# Mutating a minibinder against a PadR family regulator

The target is a PadR family transcriptional regulator from Gemmatimonadota.

Target sequence: MASATPDPASHVPLSDLAFHILLALGAGAQHGYAMGKEIERRSGGRLSPATGSLYQALRRLHRDGLIEEAHRGRILPGTDSRRQYFKLTRFGKEVFQLEASRLQALLLAARDIGLVPDLA

Starting binder: SLSEIIAAFRRFLERHIDDPESVDRIMSLAEAVALYFDDDDDDGSDALFEYLFRAFEKNAKKKGISEDDKEEFQDLLFKFLMKYADDDE

The predicted pose of the binder on its target:
């Protein structure tokens, strides 16, 4: 067990798919199929994860403690309780925030050298 | 628990597949996939999920697996694979 003191930096950088999964979960608990549809919608269709890739990424994130099963009580009545919902853990939020800061720094660097198009 | 997840997945298959032997075969296949499910092999994992889903589709009574039922299959299979890999029971 890698258990002494989890370090968010050890999980950065996130893959594109992992980033989008955590982003989709930022709005609340979701189940796997819904996450895939949300990722596709949010990316304008540019990222359409295959079922196995999506579930492999979810399993990896779960094993690493970035997401956890959503426990009873937070799922609305009438939502299908047979489905497996996930939510961000506190650690997952920390990792995402660190990754977002890393990406922001990279974007600033790209702007500094003129590789990023100017926007209004 | 694992036994509840197995029962839920089996009941789902039974709603969509008339042939009990086909249900048993798909359940056994899912167990075999659980043994080969590898966190570090994206292409292999895609192939295994695809294979299972196609086996389910092939044996389903009919044309349309509704979007809700497709979603349910994928979520139940995921629960099964995650719990099986955890060896929690």
């Amino acid at each position: 067990m890698a258990s002494a003191t989890p370090d968010p930096a050890s999980h950065v950088p996130l893959s594109d798919l992992a980033f989008h999964i955590l982003l989709a979960l930022g709005a609340g608990a979701q189940h796997g199929y819904a996450m895939g549809k949300e990722i596709e919608r949010r990316s304008g269709g540019r990222l359409s994860p295959a079922t196995g890739s999506l579930y492999q990424a979810l399993r990896r994130l779960h094993r690493d403690g970035l997401i956890e099963e959503a426990h009873r009580g937070r799922i609305l009545p009438g939502t299908d309780s047979r489905r497996q919902y996930f939510k961000l853990t506190r650690f997952g939020k920390e990792v995402f925030q660190l990754e977002a800061s890393r990406l922001q720094a990279l974007l600033l660097a790209a702007r500094d050298i003129g590789l990023v198009p100017d926007l209004a | 628990s694992l036994s509840e997840i197995i029962a839920a997945f089996r009941r789902f298959l039974e709603r969509h597949i008339d042939d009990p032997e086909s249900v048993d075969r798909i359940m056994s296949l899912a167990e075999a996939v659980a043994l080969y499910f590898d966190d570090d092999d994206d292409d292999g994992s895609d192939a295994l999920f695809e294979y299972l889903f196609r086996a389910f589709e092939k044996n389903a009574k009919k044309k349309g697996i509704s979007e809700d039922d497709k979603e349910e299959f994928q979520d139940l299979l995921f629960k099964f694979l995650m719990k099986y890999a955890d060896d929690d029971e």

All structures and binding outcomes here are computed, and none has been checked by experiment.

## Step 1: D40E and D42E

D40E with D42E is predicted to be neutral. Both lengthen an acidic binder side chain, one in a loop and one in helix 3. Neither this variant nor the starting design docks reliably, so there are no contacts to compare.

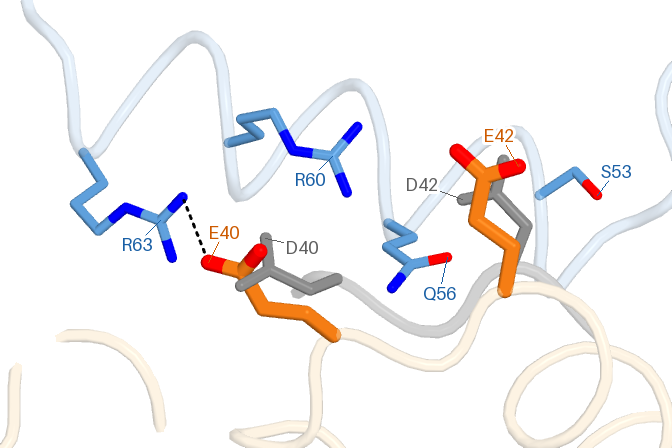
D40E and D42E with target S53, Q56, R60 and R63; old side chains are gray, new ones orange and target residues blue. The close-ups each come from a single predicted structure, whose polar contacts are dashed; the description keeps to bonds found in a majority of the models.

## Step 2: A85G

A85G leaves predicted affinity about the same. It removes a methyl group from helix 4, and the binding mode stays uncertain.

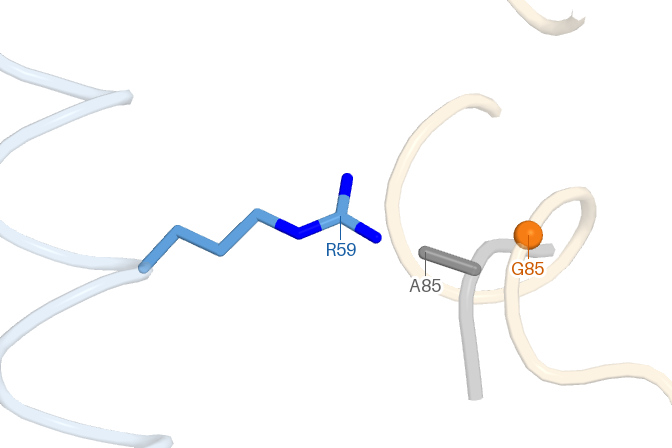
A85G with target R59.

## Step 3: E67D and E71R

E67D plus E71R gives a predicted loss. One helix 4 acid shortens and another turns positive, but without a dependable complex, contacts cannot explain the result.

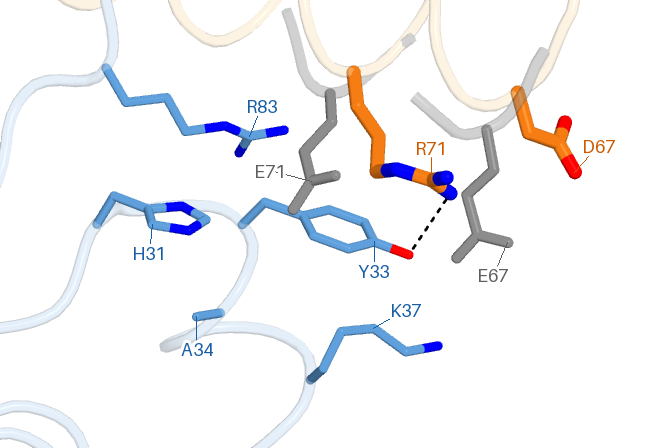
E67D and E71R with target H31, Y33, A34, K37 and R83.

## Step 4: R15I, E71R and E72D

R15I, E71R and E72D together are predicted to be neutral. Helix 1 trades a positive charge for a hydrophobic group, while helix 4 has one acid reversed and another shortened. Docking remains unresolved.

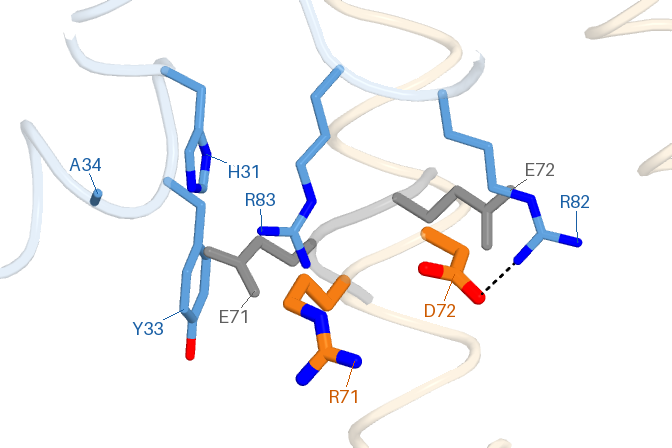
E71R and E72D with target H31, Y33, A34, R82 and R83.

## Step 5: D41E, E67D and E72R

With D41E, E67D and E72R, predicted affinity is lower. The loop acid lengthens, and helix 4 gets a shorter acid and a charge reversal. No trustworthy interface is available to show which matters.

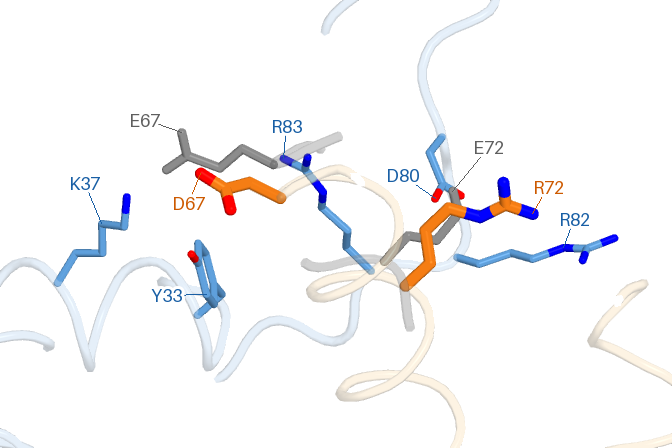
E67D and E72R with target Y33, K37, D80, R82 and R83.

## Step 6: D42Y, D46N and M82D

D42Y, D46N and M82D are predicted to be deleterious as a set. Helix 3 loses two acids, and a hydrophobic helix 4 residue becomes charged. The binder's placement is still too uncertain to suggest a cause.

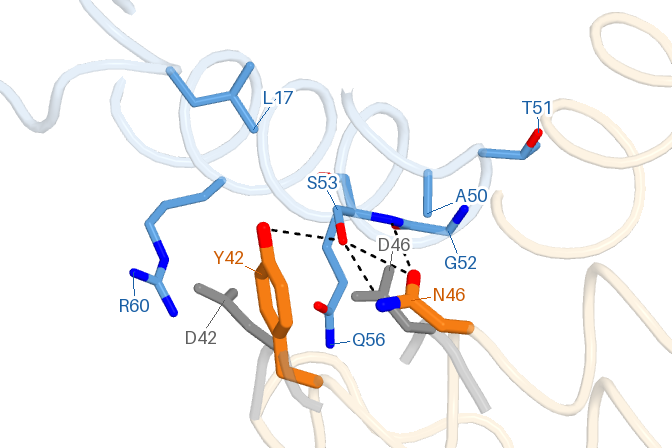
D42Y and D46N with target A50, G52, S53, Q56 and R60.

## Step 7: D39Y and F78H

Combining D39Y and F78H brings a predicted loss. A loop acid becomes aromatic and a helix 4 ring more polar, again without interpretable contacts. The starting sequence remains the working design.

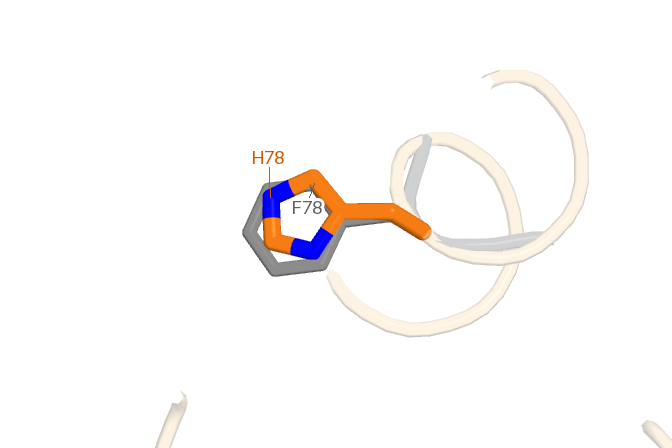
F78H, with the old binder laid onto the new pose and no target residue close enough to draw.

## Step 8: R15E and E89Q

R15E with E89Q gives a predicted gain. The binder now docks convincingly, and E15 in helix 1 forms a salt bridge with target R82, which an arginine would tend to repel. Q89, at the binder's C terminus, makes no lasting contact. The charge reversal is the likelier explanation, although it is not tested alone. Both mutations enter the working design.

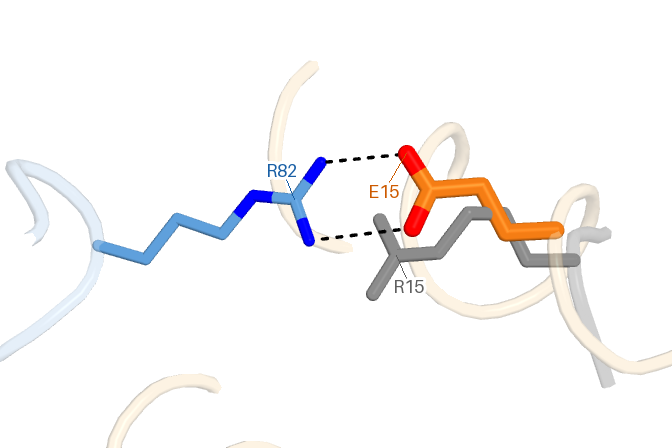
R15E with target R82.

## Step 9: E15Q, F78R and M82F

E15Q, F78R and M82F produce a large predicted loss. In the working design, binder F78 rests against target Y55 and L58. Binder M82 touches target Y55, H62 and F86, and its backbone hydrogen-bonds to Y55.

The variant has no reliable binding mode. It puts a charge against that largely hydrophobic patch, swaps flexible methionine for a rigid ring and removes the acid paired with target R82. Any of these could contribute.

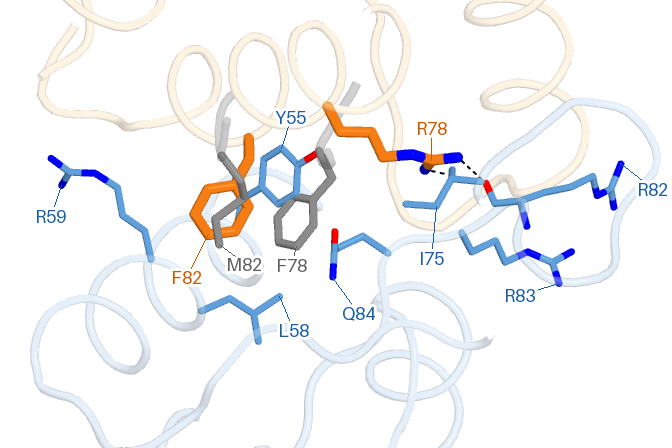
F78R and M82F with target Y55, L58, R59 and Q84.

## Step 10: F37W, E72Y and D86S

Predicted affinity is lower with F37W, E72Y and D86S, and the docking becomes uncertain. Beforehand, binder loop residue F37 lies against target Y55 and Q56, where tryptophan may be too bulky. Binder E72 pairs with target R82 but also sits near the like-charged target D80, while binder D86 only grazes target H62. The individual effects cannot be separated.

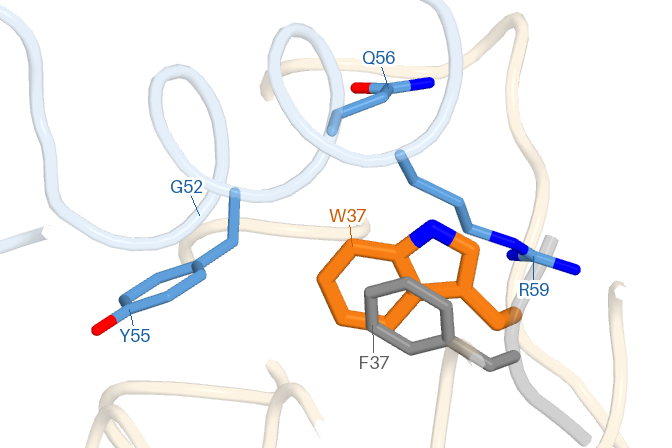
F37W with target G52, Y55, Q56 and R59.

## Step 11: E71I, F78E and M82L

E71I, F78E and M82L are predicted to be strongly deleterious, leaving no well-defined complex. Binder E71 has a hydrogen bond to target H31 and a salt bridge to target R83, neither of which isoleucine can make. Glutamate at 78 would face target Y55 and L58, where burying a charge is probably costly. Leucine at 82 stays hydrophobic but changes shape.

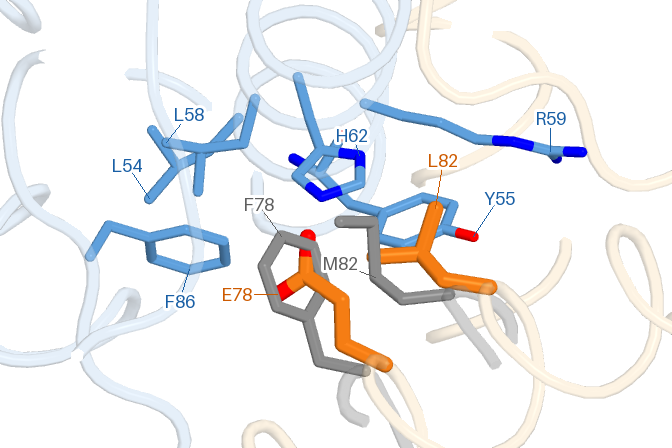
F78E and M82L, with the variant laid onto the earlier design's pose, beside target L54, Y55, L58, H62 and F86.

## Step 12: D42A, D75A and A85E

D42A, D75A and A85E add up to a predicted loss. Binder D42 forms a salt bridge with target R60, and binder D75 pairs with target R83 and hydrogen-bonds to target H31. Alanine can do none of this, which may be why the variant no longer docks reliably. Binder A85 only brushes target R59, so its role is unclear.

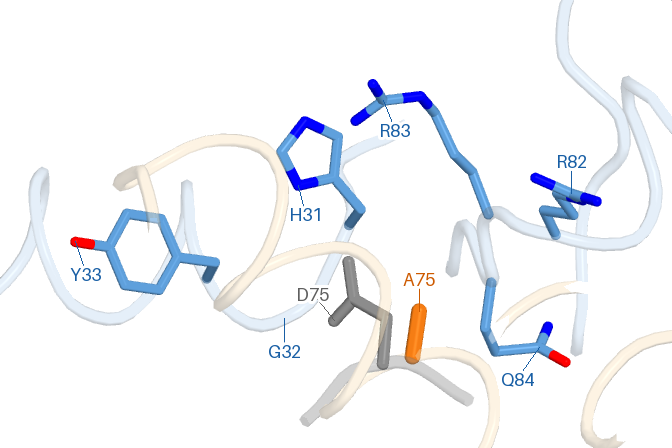
D75A with target H31, Y33, R82, R83 and Q84.

## Step 13: F37L, E67D and Q74F

F37L, E67D and Q74F deliver a large predicted gain. Binder F74, in helix 4, gives up glutamine's hydrogen bond to target T51 but now lies against both T51 and target Y33. The smaller L37 keeps its contact with target Y55 and lets go of target Q56. D67 loses glutamate's hydrogen bond and packing with target Y33, and just reaches target K37.

Elsewhere, binder D42 meets target S53 and binder K70 meets target Y33, while binder R11 comes near the like-charged target R82. Aromatic packing at 74 is a plausible source of the gain, but no variant isolates it. All three mutations carry forward.

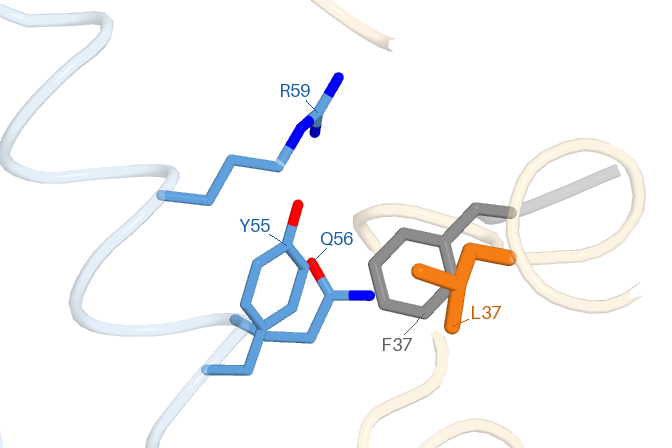
F37L with target Y55, Q56 and R59.

## Step 14: E15N and F78Y

With E15N and F78Y, predicted affinity is much lower. N15 loses the salt bridge to target R82, and the binder shifts. Where F78 touches target G32, T51, L54, Y55 and L58, Y78 keeps Y55 and L58 but otherwise meets R59, Q84 and F86. Binder L37 also moves from target Y55 to R59.

The added hydroxyl may suit the original site poorly, consistent with the predicted losses for histidine, arginine and glutamate at 78. Each of those variants carries other mutations, however, as does this one.

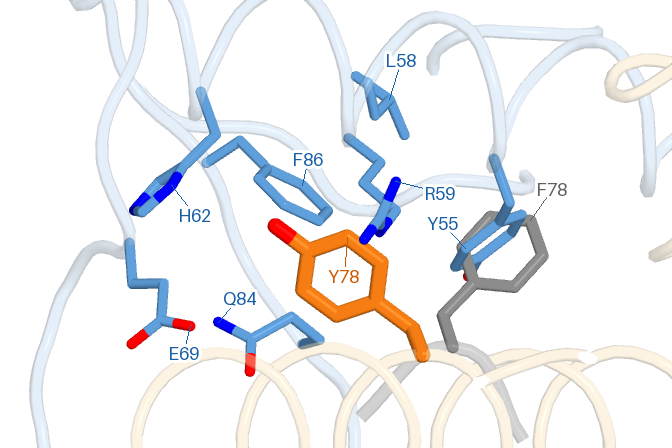
F78Y with target Y55, L58, R59, Q84 and F86.

## Step 15: E72I

E72I is predicted to be beneficial. Isoleucine gives up the salt bridge to target R82 but still sits against that residue, so nonpolar contact seems sufficient here.

The surroundings adjust too. Binder D75 exchanges its hydrogen bond to target H31 for one to the backbone of target Q84. Binder F78 gains contact with target Y33 as binder K70 loses it, and binder R11 no longer crowds target R82. These changes may account for part of the gain. E72I joins the working design.

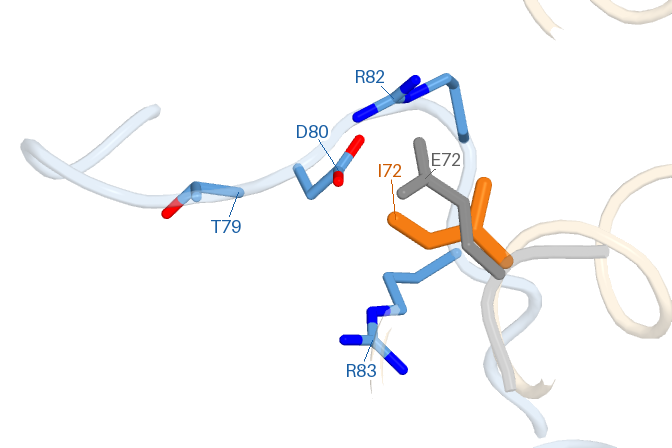
E72I with target T79, D80, R82 and R83.

## Step 16: D40E

D40E makes no appreciable difference to predicted affinity. Neither acid holds a contact with the target from this loop position, so D40 stays.

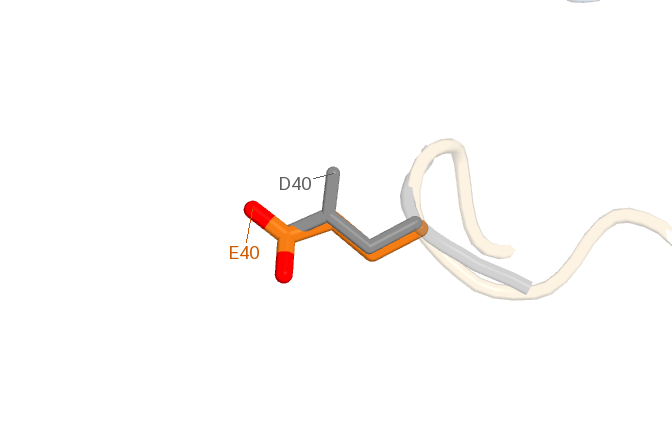
D40E, with no target residue close enough to draw.

## What this target wants from a binder

The best design comes from step 15 and carries R15E, F37L, E67D, E72I, Q74F and E89Q. Its predicted binding is far better than the starting design's.

Final binder: SLSEIIAAFRRFLEEHIDDPESVDRIMSLAEAVALYLDDDDDDGSDALFEYLFRAFEKNAKKKGISDDDKEIFFDLLFKFLMKYADDDQ

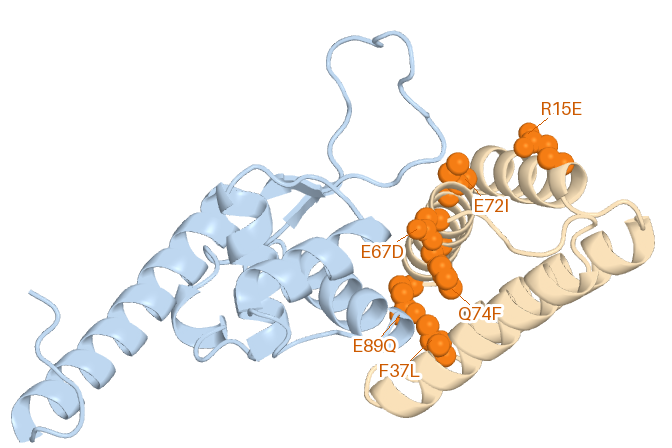
The final complex, with the target pale blue, the binder pale orange and side chains that differ from the start as orange spheres.

The predictions favor a hydrophobic center on binder helix 4. F74 covers target Y33 and T51, F78 lies against target G32, Y33, T51, Y55 and L58, and M82 reaches target Y55, L58, R59 and F86. Binder L37, F49 and L81 also gather around target Y55, while I72 and L76 rest against target R82.

Around that center, they favor acids facing the target's basic residues. Binder E15 pairs with target R82, D39 with R59, D42 with R60, D68 with R83, and E71 with K37 and R83. Binder D46 hydrogen-bonds to target G52 and S53, and binder D75 to the backbone of target Y33 and Q84.

The modelled outcomes argue against polar or charged groups at 78, extra bulk at 37, replacing M82, and removing the acids at 15, 42, 71 or 75, though all that evidence comes from combined mutations. Not every salt bridge needs keeping: at 72, a single mutation shows that the predictions prefer isoleucine to glutamate.